Design review of a minibinder against a Shimazuella DUF4440 protein

The starting design was an 89-residue minibinder modelled against a DUF4440 domain-containing protein from Shimazuella, possibly one domain of the full protein. All structures, and all verdicts on whether binding rose, fell or held, were computed rather than measured.

Target sequence: MNKSHMRLVITMMMLFLITACTATSQTEKELEQVVEDNLQAMNEKDFTKYMDMLSKDTDPNVVTQTEKTMEYAFSNLDLVSTVKRFKAVSISGDTAIIEVEQDTINKKSDPRFKNNRTIAEHTMVKENNQWKFKSTVIRSTKQIDSSGNVIGNLQ

Starting binder sequence: SKEELSKYKMGPFPPPLLKFMIEVAADVLGGSSPEQIAALEKAVDKSALLFLEAVNEFFRAVGKKAKTPEEKEKAWKILKPLLDEVEAA

Predicted structure:
């Protein structure tokens, strides 16, 4: 093996290592962007886009529950959700677990809706090169005022 | 215990929408007794999906907030059997 072939092999090995590092960082950015896109769909009341973000493997009862709750929310509330904190808990192939802390405020001023700060854990699956929501577990829900101050617990 | 942590398996939407729908149901009843609130909460705990079906049917049947004692009694006579069906499931 001559000097030119050895330099080529070393160069290709270094390019592979750089590509692997950037792919992992890019996956975390993709997952965070999917969360932002989900909140934007809710904030814009884009029912079709919101429902399309659910995995084909989501429990059918959860799909129907989501349809009914979001349909009611879009008709009766004017919600704005923002991400306060994002964490990729684990990423393994086409599956990920993420933790999201988000604030939700109703601009419509309905005292029956409590503005809230929620910590949720999402199970994510990648389908056709797109990350989808498969399931969600709520870890914490606190009541906030319009300035974002915690004023109580809801759950 | 551990069953408390799996209580609300839901899609990625803002909690507490189920609690909001309890508050809306209470408002449509024209205010609510502790017993009526407990029945709504118990139905959520039993099945969020069946609860949503029950309160949506209740909203459709009543249409507007009950104000008079007669209207409140009628609203409860509509809602209670629907919640009883959730509990029986």
């Amino acid at each position: 093996m001559n000097k030119s072939h050895m330099r080529l092999v070393i160069t290709m090995m270094m390019l592979f290592l750089i590509t692997a590092c950037t792919a992992t960082s890019q996956t975390e950015k993709e997952l965070e962007q999917v969360v932002e896109d989900n909140l934007q769909a809710m904030n814009e009341k884009d029912f079709t886009k919101y429902m399309d973000m659910l995995s084909k493997d989501t429990d059918p009862n959860v799909v129907t529950q989501t349809e009914k709750t979001m349909e009611y929310a879009f008709s009766n509330l004017d919600l704005v959700s923002t991400v306060k904190r994002f964490k990729a808990v684990s990423i393994s192939g086409d599956t990920a677990i993420i933790e999201v802390e988000q604030d939700t405020i109703n601009k419509k001023s309905d005292p029956r809706f409590k503005n809230n700060r929620t910590i949720a854990e999402h199970t994510m699956v990648k389908e056709n090169n797109q990350w989808k929501f498969k399931s969600t577990v709520i870890r914490s829900t606190k009541q906030i005022d319009s300035s974002g101050n915690v004023i109580g617990n809801l759950q | 215990s551990k069953e408390e942590l799996s209580k609300y398996k839901m899609g990625p939407f803002p909690p507490p929408l189920l609690k909001f729908m309890i508050e809306v149901a209470a408002d449509v009843l024209g205010g609510s007794s502790p017993e009526q609130i407990a029945a709504l909460e118990k139905a959520v705990d039993k099945s969020a999906l069946l609860f949503l079906e029950a309160v949506n049917e209740f909203f459709r049947a009543v249409g507007k907030k009950a104000k008079t004692p007669e209207e409140k009694e009628k609203a409860w006579k509509i809602l209670k059997p629907l919640l009883d069906e959730v509990e029986a499931a």

The binder laid a proline-rich loop across the target's helices and strands. Its M10 formed a backbone hydrogen bond with the target's strand residue T136, and its P12 sat against the target's N38, Y50, L54 and F133. The backbone of binder F13 hydrogen-bonded to target Y50, while its ring met target T66, T69 and M70. Binder helix 2 covered the target's Y72, L77, R112 and F113, and helix 4 ran along the target helix from N61 to Y72. All mutations below were made in the binder.

Trial 1. A48D+L52F changed helix 4, where A48 grazed the target's Q65 and L52 rested on its Q65 and T69. Per the run, the pair appeared neutral for predicted binding, and the starting design was kept. D48 remained marginal, while F52 lay against target K68 and T69. The larger ring seemed to trade one contact for another.

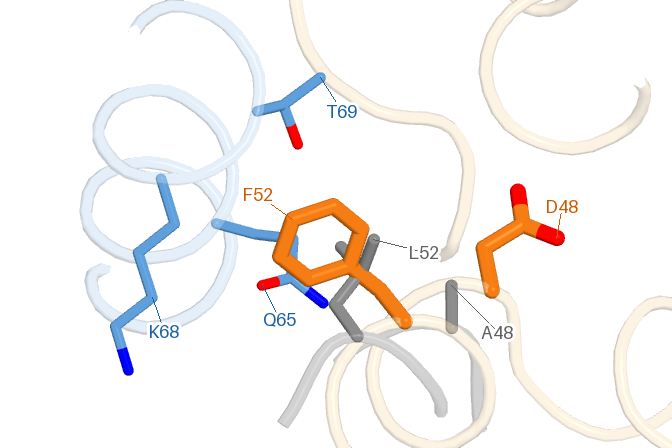
A48D+L52F with target Q65, K68 and T69, showing old side chains in gray, new ones in orange and target residues in blue. In every panel, a dashed line is a polar contact in that particular model; some don't hold up in repeat predictions, and the text doesn't count them.

Trial 2. E23Y+V24P changed helix 2, where E23 touched the target's R112 and V24 its Y72 and R112. Against the target, the pair made for a far better predicted binder and became the best design so far. The pose shifted, with Y23 against target Y72 and R112, and P24 against target T69 and Y72. Binder G11 gained a backbone hydrogen bond to target T136, and binder F13 reached target M42. Tyrosine can lie flat against aromatic and arginine side chains, and proline may have reshaped the helix, but neither could be credited alone.

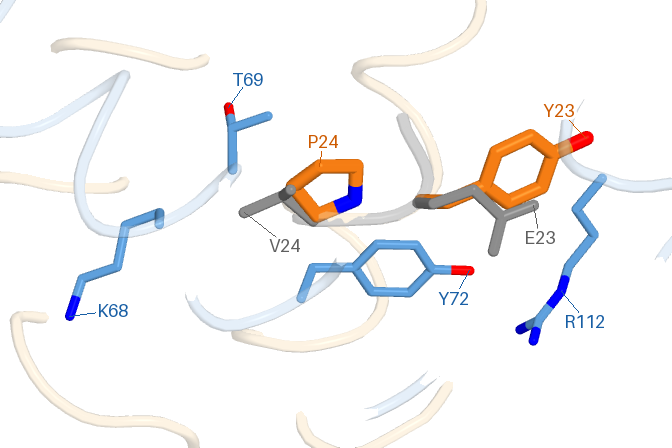
E23Y+V24P with target K68, T69, Y72 and R112, the old binder laid onto the new pose.

Trial 3. M10Q replaced a loop residue that bonded to the backbone of the target's T136 and leaned on its I138. Our calculations indicated that it disfavored complex formation, and it was dropped. Q10 kept the backbone bond but lay against T136 instead of I138. A polar amide was probably a poorer partner for isoleucine than methionine had been.

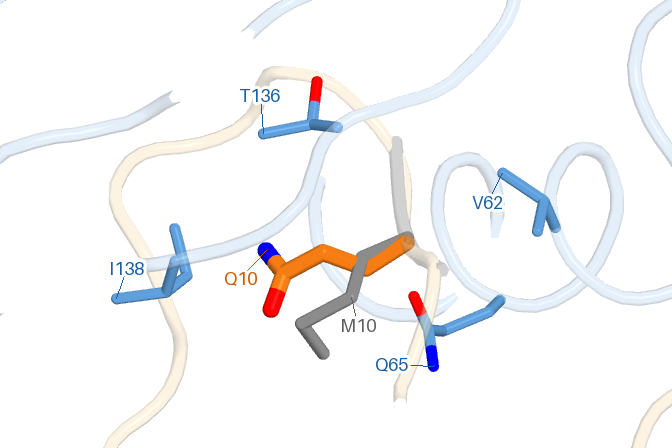
M10Q with target V62, Q65, T136 and I138.

Trial 4. P15A+F20L altered loop residue P15, which brushed the target's I138, and helix 2 residue F20, which nestled among its Y72, L77 and F113. The computed verdict was a probable large impairment, and the pair was discarded. A15 settled on target I138, but L20 retained only F113. Leucine may have been too small to span the patch, although a loop loosened by losing proline could also have contributed.

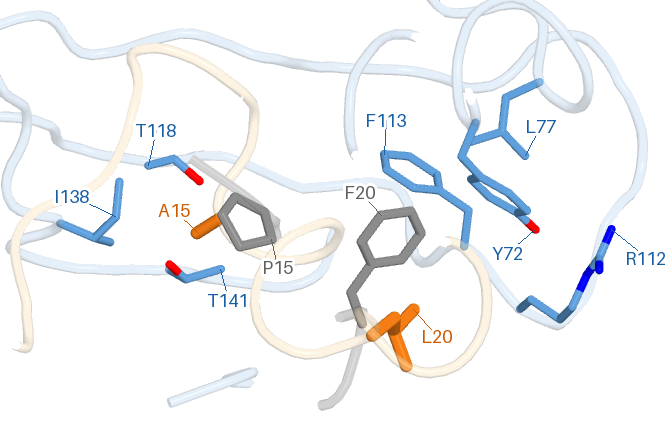
P15A+F20L with target Y72, L77, F113 and I138 among the residues drawn.

Trial 5. M10S+P24V changed the methionine on the target's T136 and I138 and the proline on its T69 and Y72. Per the run, the pair appeared to compromise predicted binding severely and was not kept. S10 held the backbone bond but lost I138, and V24 moved to target R112. The pose shifted, and binder G11 lost its bond to target T136. Either the shorter side chain at 10 or the return to valine could have been responsible.

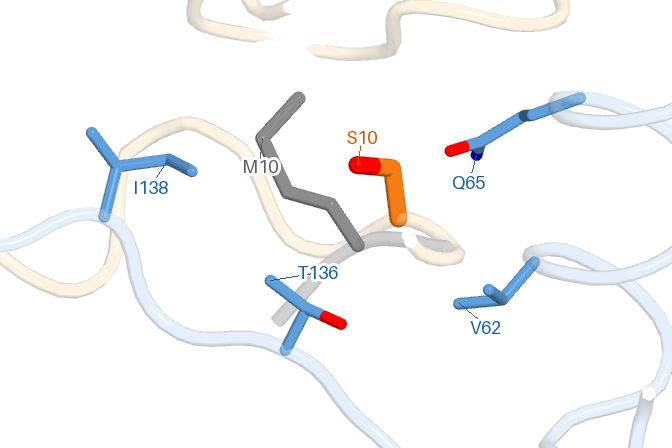
M10S, one of this trial's mutations, with target V62, Q65, T136 and I138.

Trial 6. Y23M replaced the helix 2 ring lying against the target's Y72 and R112. It made for a worse binder in the prediction, so tyrosine stayed. M23 reached the same partners, though binder N56 lost contact with target Q65. A flexible chain presumably matched those flat side chains less well than a ring did.

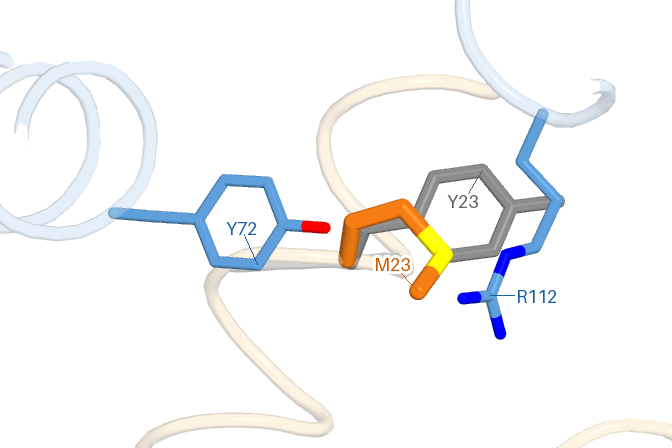
Y23M with target Y72 and R112.

Trial 7. R60K changed a helix 4 arginine that hydrogen-bonded to the target's N61 and lay along its T64. Our calculations indicated that it was roughly neutral toward complex formation, and arginine was retained. K60 only skimmed those residues, suggesting that the hydrogen bond contributed little.

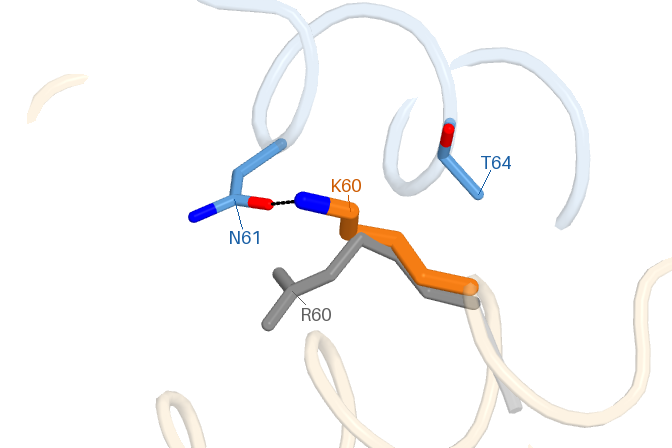
R60K with target N61 and T64.

Trial 8. L5I changed a helix 1 residue touching the target's I138 and Q155. In the model it was a probable wash, and leucine stayed. I5 kept both partners, as was reasonable for a hydrophobic side chain of the same size.

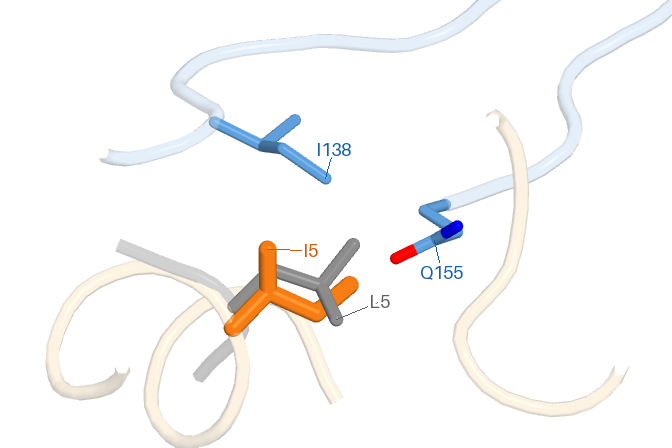
L5I with target I138 and Q155.

Trial 9. F20Y added a hydroxyl to the ring seated among the target's Y72, L77 and F113. Per the run, it appeared to weaken predicted binding greatly and was rejected. Y20 held no stable contact with the target, and binder G11 lost its bond to target T136. This largely nonpolar site probably lacked either room or a hydrogen-bond partner for the hydroxyl.

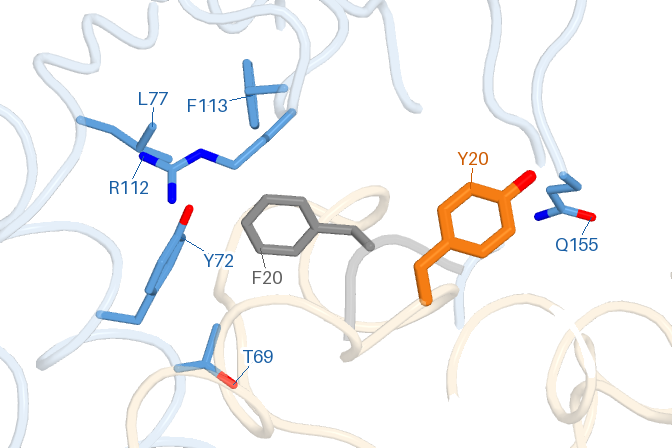
F20Y with target Y72, L77, R112 and F113 among the residues drawn.

Trial 10. L18V shortened a helix 2 residue that had no persistent contact with the target. It made for a far worse predicted binder and was set aside. V18 also stayed clear of the target, yet binder F13 left target M42, L79 and T104 for T66 and T69. Direct contacts did not explain the loss. Valine, which suits helices poorly, may have disturbed the neighboring loop.

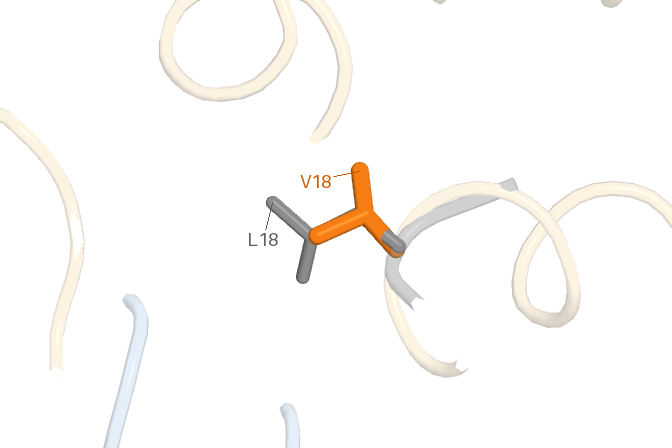
L18V, the old binder laid onto the new pose, with no target residue close enough to be drawn.

Trial 11. Y8D+K64Q changed two loop residues: Y8 lightly touched the target's Q65, T136 and V137, and K64 its K68. Our calculations indicated that the pair strongly disfavored complex formation, and it was dropped. D8 only grazed target T136, and Q64 made no lasting contact. The pose shifted, costing binder G11 its bond to T136. Such faint original contacts hardly explained the result, though Y8 may have helped support the loop.

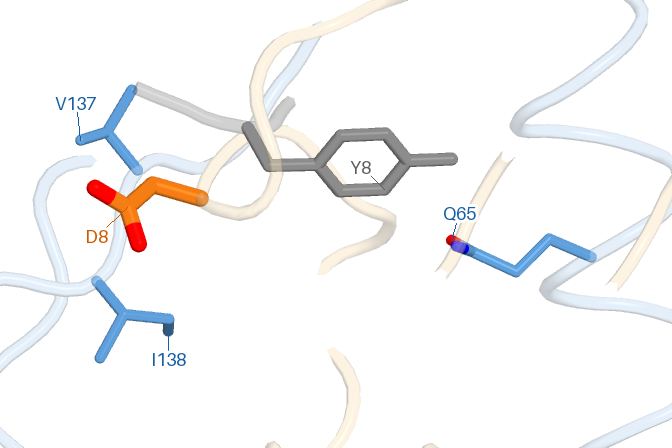
Y8D, one of this trial's mutations, with target Q65, V137 and I138.

Trial 12. L18Y put a larger side chain where leucine had made no regular contact with the target. The computed verdict was a probable improvement, and this became the best design so far. Y18 reached the target's terminal Q155, which binder L5 gave up. Binder F13 added target T69, and binder P14 added target T118. The ring probably bridged a gap and may also have helped seat the loop.

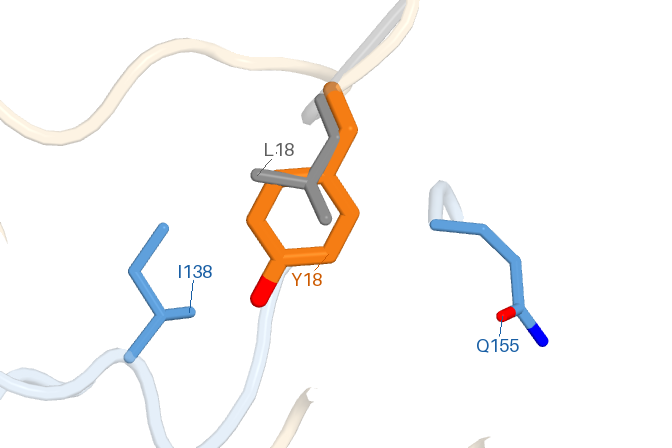
L18Y with target I138 and Q155.

Trial 13. Y18Q replaced the tyrosine resting on the target's Q155. Per the run, it appeared to compromise predicted binding badly, and tyrosine stayed. No reliable pose emerged, so new contacts could not be read. Taken with the leucine and valine variants, this suggested that the position favored a bulky, mostly nonpolar side chain.

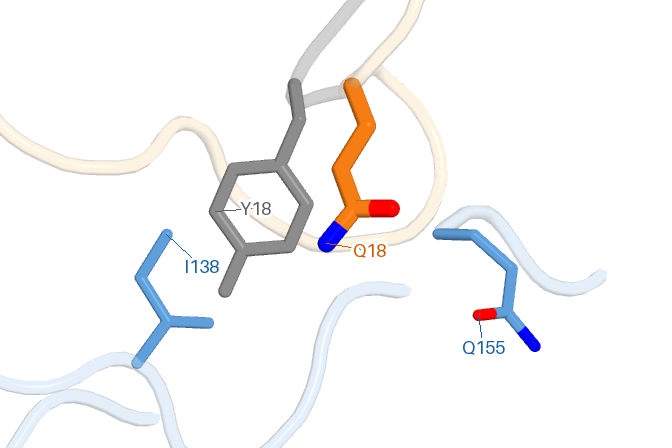
Y18Q with target I138 and Q155, the variant laid onto the earlier design's pose.

Trial 14. P15A+F20L was tried again, now alongside Y18, with P15 still skimming the target's I138 and F20 set among its Y72, L77 and F113. The pair made for a worse predicted binder and was not adopted. A15 met target F113, L20 made only glancing contacts, and binder P14 lost target T118 and I138. Poorer filling at 20 and a displaced loop were both plausible causes, and the trial could not separate them.

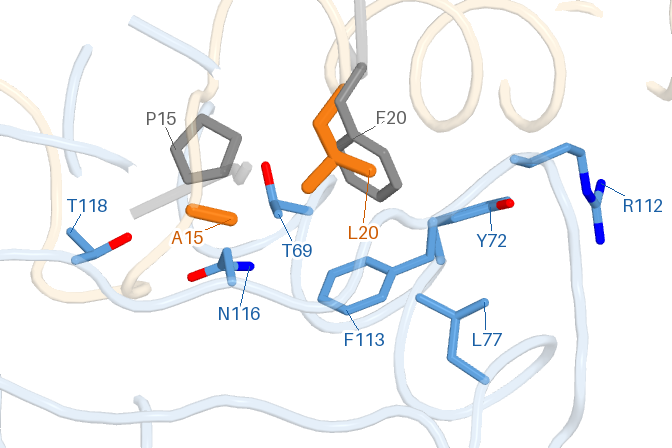
P15A+F20L with target Y72, L77, F113 and T118 among the residues drawn.

Trial 15. K64H changed a loop lysine at the fringe of the target's K68. Our calculations indicated little effect on complex formation, so lysine was kept. H64 was just as peripheral, which probably explained the tolerance.

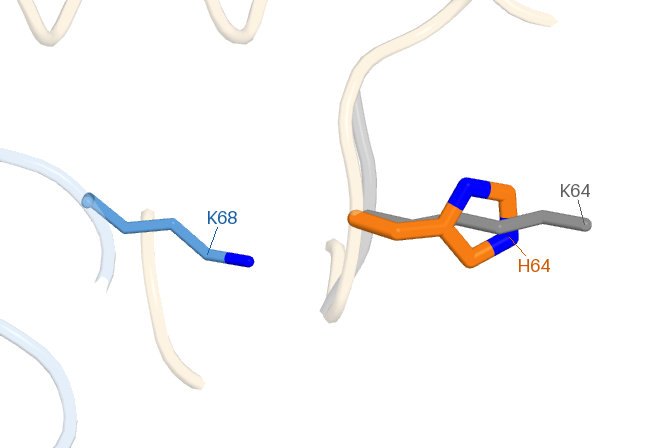
K64H with target K68.

Trial 16. R60W replaced the helix 4 arginine that bonded to the target's N61 and touched its T64. It was a probable impairment in the model and was discarded. W60 lay against target P60 and T64, leaving N61. Since lysine had been tolerated without the hydrogen bond, the likelier cause was a rigid, bulky ring or lost charge at this polar edge.

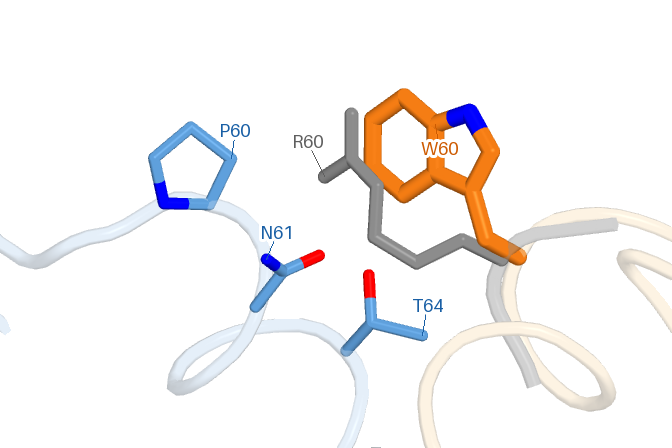
R60W with target P60, N61 and T64.

Trial 17. Y23R+F59D removed the helix 2 ring on the target's Y72 and R112 and the helix 4 ring on its Q65 and K68. Per the run, the pair appeared to cut predicted binding sharply and was rejected. The model gave no dependable pose. R23 may have been repelled by target R112, and D59 offered little surface for packing, but their shares of the loss were unknown.

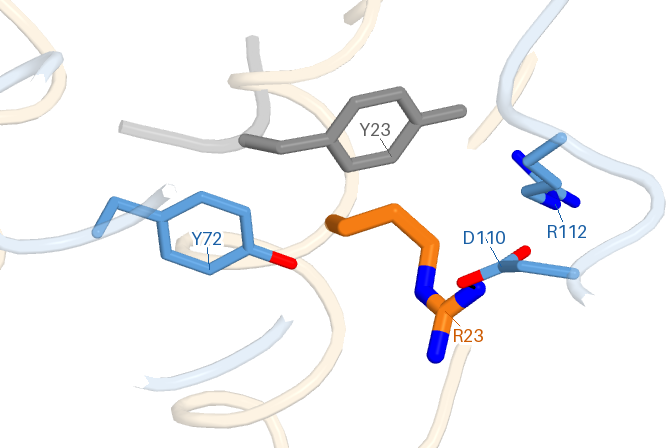
Y23R, one of this trial's mutations, with target Y72, D110 and R112.

Trial 18. F13L+M21N altered loop residue F13, which lay among the target's M42, T69, M70 and L79, and helix 2 residue M21, which grazed its Q65 and T69. The pair made for a far worse predicted binder and was dropped. L13 kept the backbone bond to target Y50, but its side chain met only target L39, while N21 remained marginal. An underfilled hydrophobic pocket seemed the likelier cause, though asparagine might also have weakened the helix.

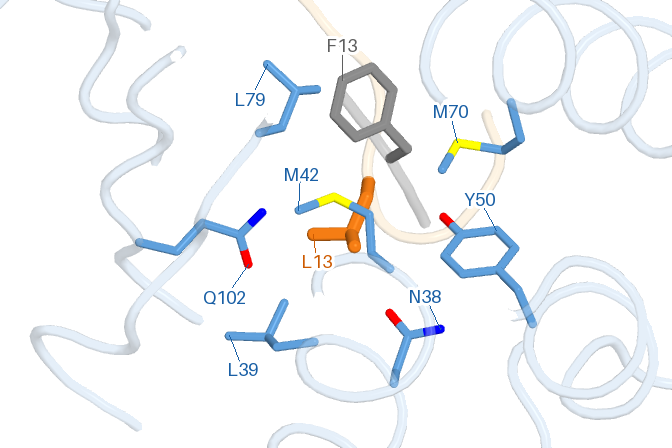
F13L, one of this trial's mutations, with target L39, M42, Y50, M70 and L79 among the residues drawn.

The best design overall came from trial 12 and carried L18Y+E23Y+V24P. It was predicted to bind far better than the starting design, with a confidently modelled interface.

Final binder sequence: SKEELSKYKMGPFPPPLYKFMIYPAADVLGGSSPEQIAALEKAVDKSALLFLEAVNEFFRAVGKKAKTPEEKEKAWKILKPLLDEVEAA

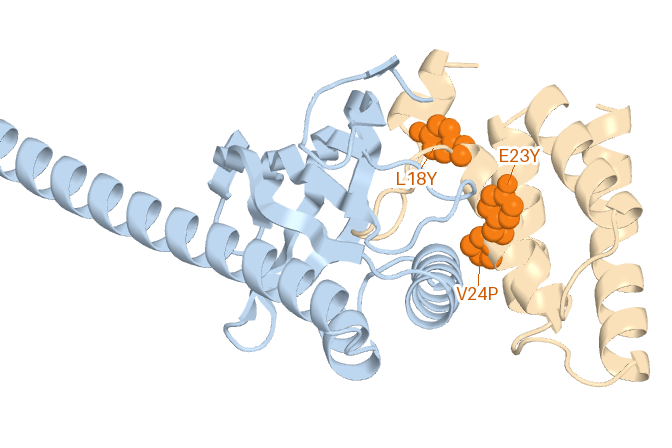
The whole final complex, with the target in pale blue, the binder in pale orange and the side chains that differ from the start as orange spheres.

The predictions favored a binder anchored through its loop backbone, with M10 and G11 bonded to the target's T136 and F13 to its Y50. Around those bonds, they favored methionine at 10 against target I138, and binder P12 sat against target Y50, L54 and F133. Phenylalanine at 13 appeared to suit the target's M42, M70 and L79, although it was changed only as part of a pair.

On helix 2, the predictions favored tyrosine at 18 toward target Q155, and phenylalanine at 20 among target Y72, L77 and F113. They also favored tyrosine at 23 against target Y72 and R112, together with proline at 24 against target T69 and Y72. Isoleucine at 5, lysine at 60, histidine at 64 and A48D+L52F were tolerated without predicted gain. The predictions argued against glutamine at 10, valine or glutamine at 18, a hydroxyl at 20, methionine at 23 and tryptophan at 60. Every paired change that swapped an interface aromatic for a smaller or charged side chain was also predicted to weaken binding.